# Fitting a nanobody to an acidic face of a DUF1493 protein

An acidic surface interspersed with hydrophobic side chains poses an awkward problem: a binder has to cover the nonpolar patches without stripping water from carboxylates that get nothing in return. This site, on a DUF1493 family protein from Burkholderiaceae, presented that mixture across helices and adjoining loops.

Target sequence: MSNSLLLEEVESFVRKERGVSKSKVITAATTLEDDLGITGIEGEMFMEAFFARFKVDEGDFSSARYFMDEGSGLLLMLVTALSRKRRKALDRIPITVGMLVTAARLGKWDSAKVENGRL

Starting nanobody: EVQLVESGGGLVQPGGSLRLSCAASGFTFGEKYMSWVRQAPGKGLEWIGRINVVGSTKYNPSLQSLVTISRDNSKNTLYLQMNSLRAEDTATYYCARTLLGSGLRALYWGQGTTVTVSS

Here is the predicted structure of the unmutated complex.
């Protein structure tokens, strides 16, 4: 499947999974957490659904690398209210739609390739 | 309604083998990660392993030589094959619908099936 067709399929999946309005722009640079509010257990559920839809082996995927810890509900609320820059201070990496496309193309989440890949 | 129903437990002699089944309903089984977990009498929960949506497995290293997890998505059934059983493997065995990664975090649990390993 070509990258342009795969991007369209991944975008359609994201819109359907989160109920994203057709008027909201989604690009390869769109992040799951900062732009779409997908993190914590919802992030894990989103990624499970993504891996199933696109038949991707989760490989070395680790939710702690990308999403907020579920046991930090109060801390998560404070971090969200204060600054998105505090996620960088917590040393987590944003997942972008482009990373999803790369994982779908590879058939496996390989963090080194996915995090360095661009469409 | 999500239901997970384990079966196949019983009395087995040391050195014996046993295959447990878990019948799943109320969700799209083939799109979900599934795990086996056990609890020996008077002990905490012990994660056995999980199988992902493409059929890849990961196991608790201490149990890896004893167990094999498989799934039959056409029958909505998860399996646990156990070999070379010892008295310490006496436990209640649970089927669980879990999220990504290894561990004891589950969205849904079965009622369990009891395996007793005794002479």
């Amino acid at each position: 499947m070509s990258n342009s067709l795969l991007l369209e399929e991944v975008e359609s999946f994201v819109r359907k999974e989160r109920g994203v309005s057709k008027s909201k722009v989604i690009t390869a640079a769109t992040t799951l957490e900062d732009d779409l509010g997908i993190t914590g257990i919802e992030g894990e559920m989103f990624m499970e659904a993504f891996f199933a839809r696109f038949k991707v082996d989760e490989g070395d995927f680790s939710s702690a690398r990308y999403f907020m810890d579920e046991g930090s509900g109060l801390l998560l609320m404070l971090v969200t209210a204060l600054s998105r820059k505090r996620r960088k201070a917590l040393d987590r990496i944003p997942i972008t739609v482009g990373m999803l496309v790369t994982a779908a193309r590879l058939g496996k989440w390989d963090s080194a390739k996915v995090e360095n890949g661009r469409l | 309604e999500v239901q997970l129903v384990e079966s196949g437990g019983g009395l087995v002699q040391p050195g014996g083998s046993l295959r447990l089944s878990c019948a799943a309903s109320g969700f799209t089984f083939g799109e979900k990660y599934m795990s086996w977990v056990r609890q020996a009498p008077g002990k905490g929960l012990e994660w056995i392993g999980r199988i992902n949506v493409v059929g890849s497995t990961k196991y608790n290293p201490s149990l890896q030589s004893l167990v094999t997890i498989s799934r039959d998505n056409s029958k909505n059934t998860l399996y646990l094959q156990m070999n070379s059983l010892r008295a310490e493997d006496t436990a209640t065995y649970y089927c669980a619908r879990t999220l990504l990664g290894s561990g004891l975090r589950a969205l849904y649990w079965g009622q369990g099936t009891t395996v007793t390993v005794s002479s």

All structures and binding effects described here were predicted by computer, and none was measured. Residues are numbered sequentially along each chain, not by an antibody scheme.

In the starting model, the nanobody's CDR3 lay against the target's helical stretch from Ile41 to Phe51, CDR2 met the loop around Asp57 and Glu58, and CDR1 reached both. In each round, a script made one substitution in the working design, the best sequence up to that point.

## Round 1: S56R

Ser56, in the binder's CDR2, only grazed the target's Asp57. Replacing it with arginine was expected to reduce affinity. The variant could not be placed reliably on the target, so there was no evidence of a new salt bridge. The long side chain may have been hard to accommodate despite its complementary charge.

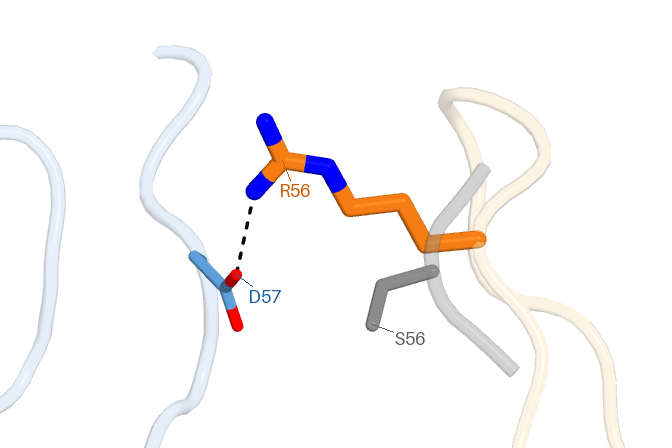
S56R beside the target's Asp57, with the old side chain in gray, the new one in orange and the target residue in blue. Throughout, dashed lines are the polar contacts of just the one model drawn; the discussion ignores those that don't recur across predictions.

## Round 2: L99D

In CDR3, aspartate replaced Leu99, which rested against the target's Ile41 and Glu44. Predicted affinity fell, and no dependable binding mode emerged. The substitution probably cost a well-fitted hydrophobic contact while bringing a negative charge close to a target glutamate.

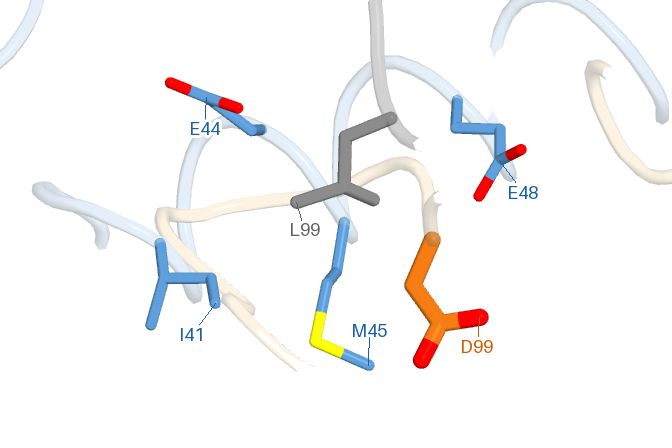
L99D laid onto the earlier design's pose, with target residues Ile41, Glu44, Met45 and Glu48.

## Round 3: R105G

Arg105 of CDR3 formed a salt bridge with the target's Glu44. Removing its side chain was expected to reduce affinity, and the starting sequence remained the working design. The complex was poorly defined, but loss of the charge pair was the simplest explanation, perhaps compounded by glycine's flexibility.

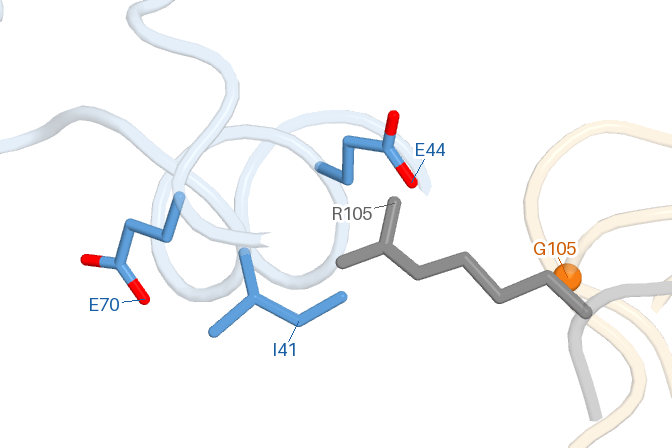
R105G with the target's Ile41, Glu44 and Glu70.

## Round 4: L100P

Proline replaced CDR3's Leu100, which lay among the target's Met47, Glu48, Phe51 and Phe61. This substitution was expected to enhance affinity greatly, and it entered the working design.

Pro100 still met the target's Glu48 and Phe51, gave up Met47 and Phe61, and reached Glu58. That exchange did not obviously account for so large a gain. Because proline's ring restricts the backbone, it may have held CDR3 in a suitable shape while offering a compact nonpolar surface.

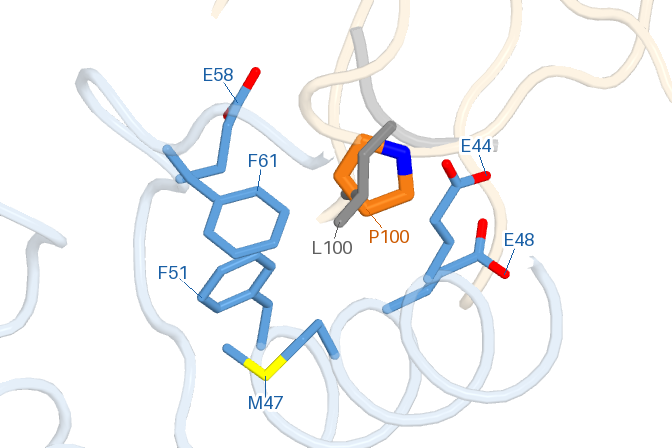
L100P among target residues including Met47, Glu48, Phe51, Glu58 and Phe61.

## Round 5: N52R

Asn52 in CDR2, hydrogen-bonded to the target's Glu58, became arginine. The expected result was a large reduction in affinity. No trustworthy pose was found; plausibly, a short amide fitted this spot and a long cation overshot it, especially as the binder's Arg50 already supplied a charge partner for that glutamate.

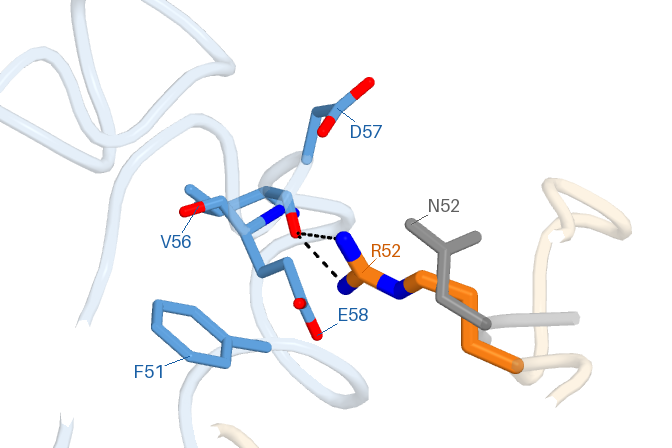
N52R with the target's Phe51, Val56, Asp57 and Glu58.

## Round 6: S56Y

In the working design, the binder's Ser56 now made a hydrogen bond to the target's Asp57. Tyrosine in its place was expected to reduce affinity.

The ring found no lasting partner. Elsewhere, binder Arg50 gained packing against target Glu58, and binder Leu107 against target Ile41. However, the binder's Glu31 and Val53 lost their respective contacts with the target's Ala52 and Phe51, and binder Asn52 lost its hydrogen bond to target Glu58. The added bulk seemed to have shifted the wider interface.

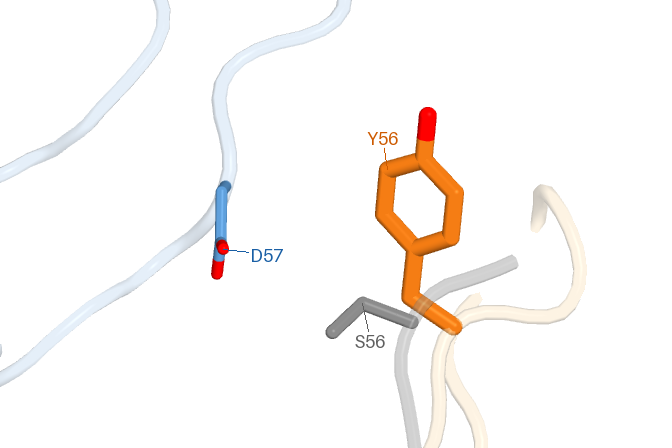
S56Y next to Asp57 of the target.

## Round 7: L99V

The binder's Leu99, now touching the target's Met45 as well as Ile41 and Glu44, was shortened to valine. Predicted affinity dropped sharply, and the model gave no convincing complex. Valine is hydrophobic too, but it branches closer to the backbone and probably lacked the reach to cover this patch.

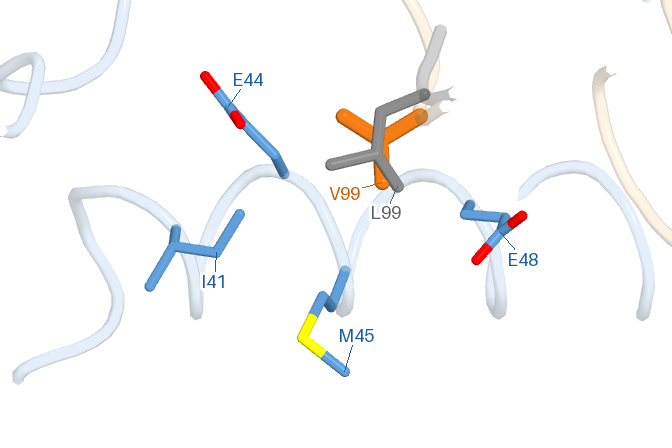
L99V with the target's Ile41, Glu44, Met45 and Glu48.

## Round 8: L99M

Methionine was next to replace Leu99 opposite the target's Ile41, Glu44 and Met45. It was expected to reduce affinity greatly, and the binder's placement became uncertain. Taken with aspartate and valine, this suggested that the patch favored leucine's particular shape, which a flexible, unbranched chain did not reproduce.

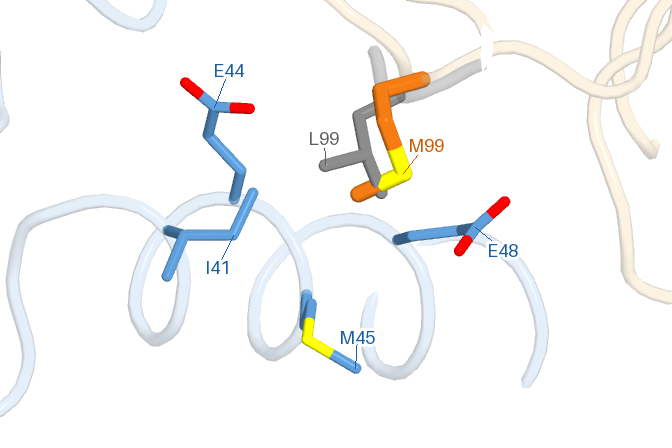
L99M alongside target residues Ile41, Glu44, Met45 and Glu48.

## Round 9: L107F

Leu107 of CDR3, in marginal contact with the target's Ile41, became phenylalanine. A large reduction in affinity was predicted. The ring did settle against the target's Ile41 and Met45, so the contacts left the loss unexplained. More local packing did not guarantee a better design.

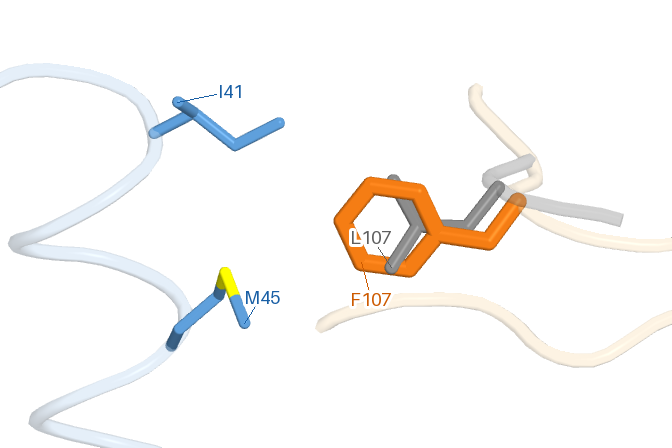
L107F with Ile41 and Met45 of the target.

## Round 10: T98L

Thr98 in CDR3 only brushed the target's Glu48. Changing it to leucine was expected to reduce affinity severely. No reliable pose resulted, and with so little direct contact to lose, the cause may have lain within the binder, where threonine could have supported the loop's conformation.

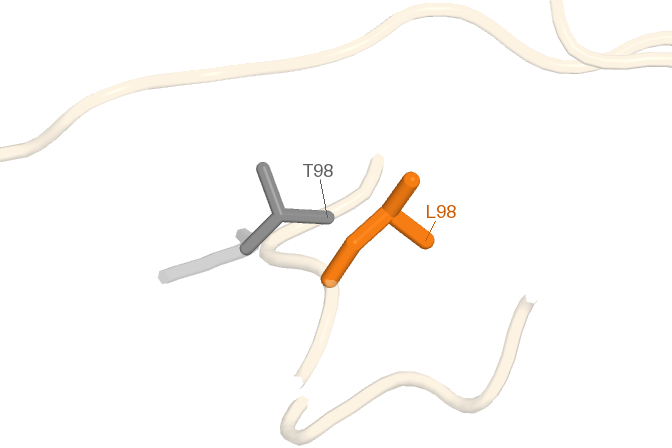
T98L laid onto the earlier design's pose, with no target residue near enough to be drawn.

## Round 11: P100N

Asparagine replaced the binder's Pro100, which sat against the target's Glu48, Phe51 and Glu58. Expected affinity was much reduced, and the variant had no well-defined position on the target. It likely suffered both from a freer backbone and from presenting a polar amide to an aromatic surface.

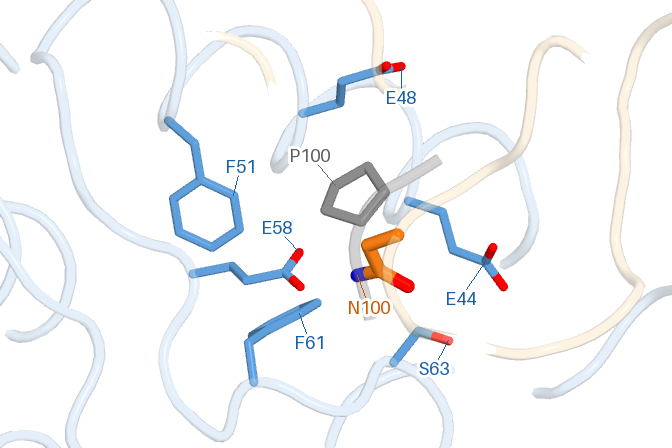
P100N among target residues including Glu48, Phe51, Glu58 and Phe61.

## Round 12: L107I

The binder's Leu107, at the edge of the target's Ile41, was exchanged for its isomer isoleucine. This was expected to reduce affinity. The new side chain made no persistent contact with the target. Since hydrophobicity hardly changed, side-chain shape seemed to matter, possibly for the seating of CDR3.

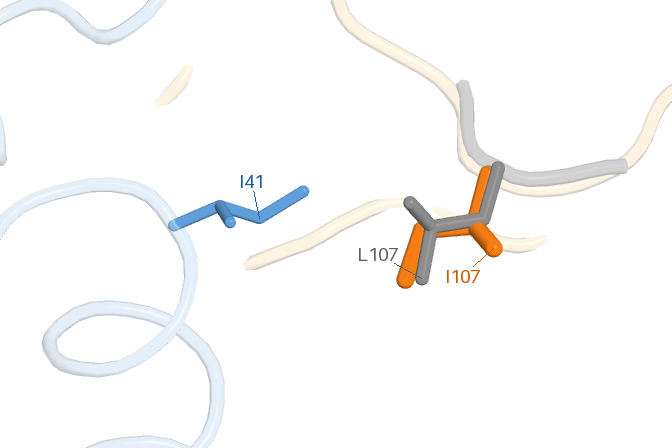
L107I with the target's Ile41.

## Round 13: R105S

Serine took the place of the binder's Arg105, the salt-bridge partner of the target's Glu44. The prediction was for reduced affinity. Ser105 held no stable contact with the target and, as with glycine, the likely deficit was a positive charge with enough reach to meet the carboxylate.

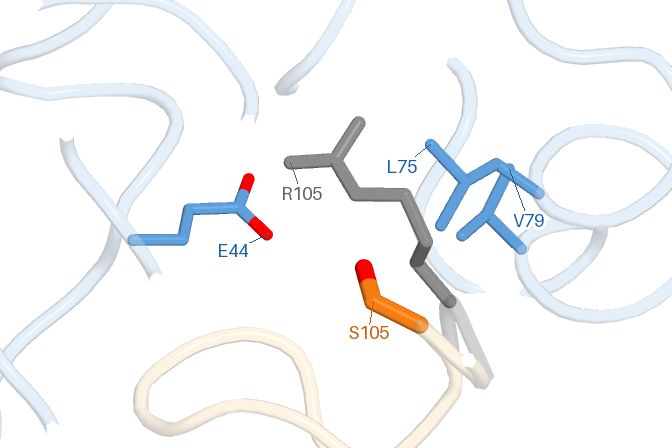
R105S with the old binder laid onto the new pose, showing the target's Glu44, Leu75 and Val79.

## Round 14: L107N

Here the binder's Leu107, lightly touching the target's Ile41, became asparagine. The substitution was expected to reduce affinity substantially, and it yielded no credible complex. Aromatic, isomeric and polar replacements had all fared worse, hinting that this leucine had a structural role beyond its slight target contact.

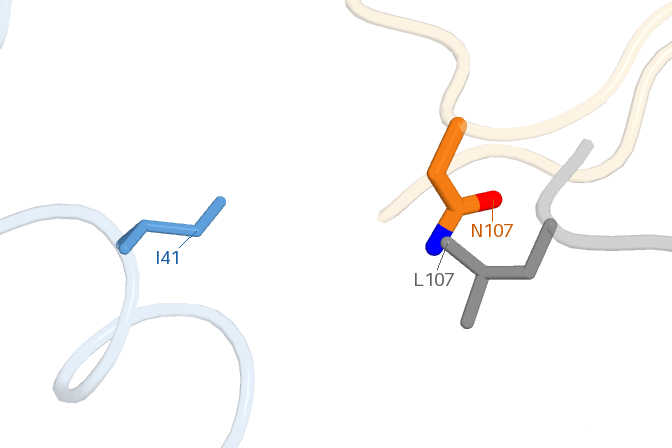
L107N shown with Ile41 of the target.

## Round 15: S56K

Lysine replaced the binder's Ser56, the hydrogen-bond partner of the target's Asp57. Modelled affinity fell steeply, and the binding geometry was unresolved. Arginine, tyrosine and lysine are all much larger than serine, so size offered a common explanation, and a nearby acid apparently did not compensate.

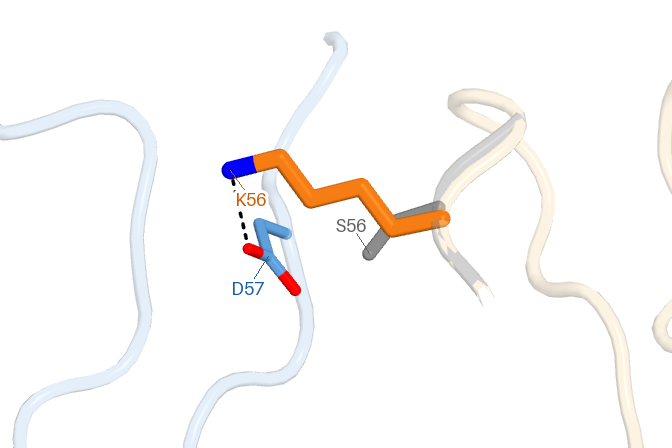
S56K beside the target's Asp57.

## Round 16: Y33F

Tyr33 in CDR1 lay against the target's Glu48 and Glu58, with a backbone hydrogen bond to the former and another hydrogen bond to the latter. Phenylalanine removed only its hydroxyl. The change was expected to enhance affinity markedly and joined L100P in the working design.

Phe33 lost the hydrogen bond to target Glu58 but kept the backbone bond and the packing against both glutamates, and it added the target's Phe51. The binder's Lys32 and Arg105 gained packing against target Glu48 and Glu44 respectively, while binder Pro100 lost touch with target Glu58. Without its hydroxyl, the ring may have been free to settle into a better aromatic contact. The lost bond was perhaps dispensable because the binder's Arg50 and Asn52 still engaged that carboxylate.

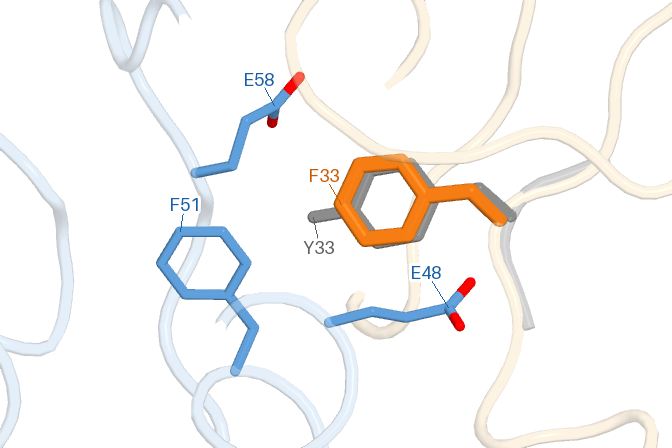
Y33F with the target's Glu48, Phe51 and Glu58.

## Round 17: P100W

The binder's Pro100, now nestled against the target's Glu48, Phe51 and Phe61, became tryptophan. This was expected to reduce affinity greatly. The indole touched the target's Glu44, Phe61 and Ser63, leaving Glu48 and Phe51, and binder Arg105 lost its packing against target Ile41 and Glu44. The ring was probably too large for proline's niche and disturbed the rest of the loop.

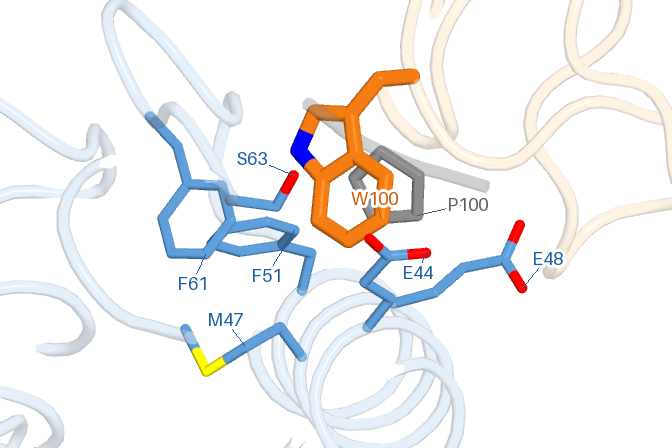
P100W among target residues including Glu44, Glu48, Phe51, Phe61 and Ser63.

## Round 18: P100L

This substitution restored the binder's original leucine where Pro100 met the target's Glu48, Phe51 and Phe61, this time with Phe33 present in CDR1. A reduction in affinity was expected.

Leu100 contacted the target's Glu44, Met47, Phe51 and Phe61. The binder's Asn52 and Lys58 gained packing against target Glu58, and binder Gly101 made a backbone hydrogen bond to target Glu44. In exchange, Asn52 lost its hydrogen bond to target Glu58, and the binder's Leu99 and Arg105 let go of target Met45 and Ile41 respectively. Proline's advantage in both backgrounds supported the idea that it helped organize the loop.

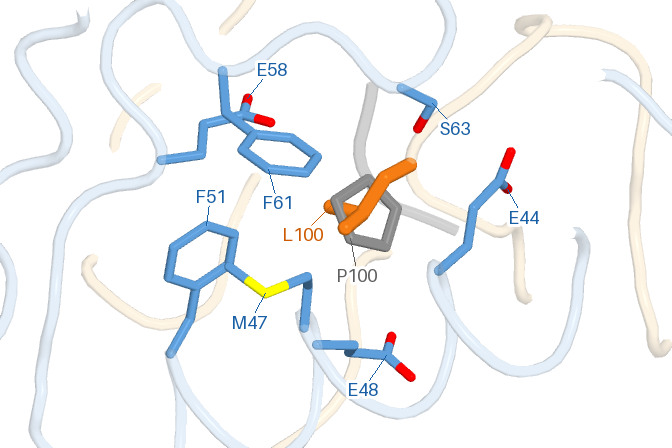
P100L among target residues including Glu44, Met47, Glu48, Phe51 and Phe61.

## Round 19: T98I

Isoleucine replaced the binder's Thr98, which had only a glancing contact with the target's Glu48. It was expected to reduce affinity heavily, and the working design was kept. The variant could not be positioned with confidence. Isoleucine retains threonine's β-branching, so this result and that for leucine pointed to a need for the hydroxyl, the smaller size, or both.

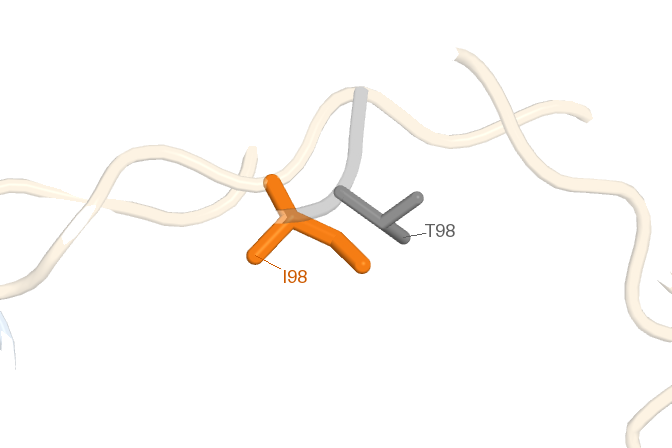
T98I laid onto the earlier design's pose, with no target residue close enough to appear.

## What the predictions favored

The best design came from round 16 and carried Y33F and L100P. Its expected affinity was far higher than that of the starting nanobody, although its interface was predicted with only moderate confidence.

Final nanobody: EVQLVESGGGLVQPGGSLRLSCAASGFTFGEKFMSWVRQAPGKGLEWIGRINVVGSTKYNPSLQSLVTISRDNSKNTLYLQMNSLRAEDTATYYCARTLPGSGLRALYWGQGTTVTVSS

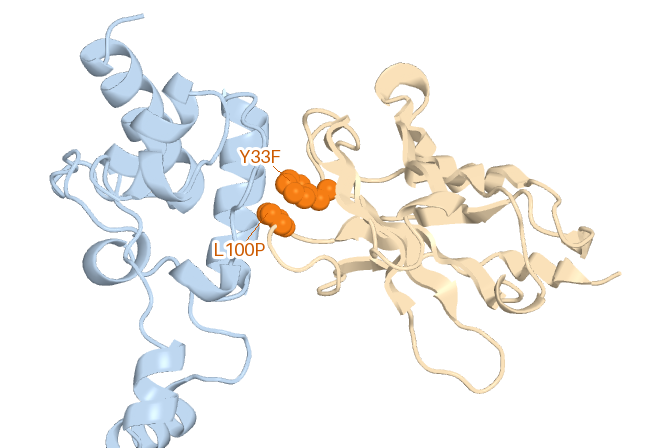
The whole final complex, with the target in pale blue, the binder in pale orange and the Y33F and L100P side chains as orange spheres.

The predictions favored a closely fitted nonpolar center. On the binder, that meant phenylalanine at 33 and a compact, rigid proline at 100, both against the target's Glu48 and Phe51, and leucine at 99 over the target's Ile41, Glu44 and Met45. The binder's Glu31, Lys32, Val53 and Val54 added packing but were never varied.

Around that center, the models favored polar partners of suitable length for the target's acids: the binder's long, cationic Arg105 for Glu44 and its short Asn52 for Asp57 and Glu58. The binder's Arg50 and Arg97 formed salt bridges with target Glu58 and Glu48 respectively, and binder Lys58 hydrogen-bonded to the backbone of target Gly59, though these went untested.

The predictions argued against bulky residues at binder positions 52, 56 and 100, even positively charged ones at the first two, and against a polar amide at 100 or a small neutral residue at 105. They also disfavored every replacement tried for the binder's Thr98, Leu99 and Leu107, including conservative ones. On this acidic face, they rewarded refining the central fit while keeping the existing charge pairs intact.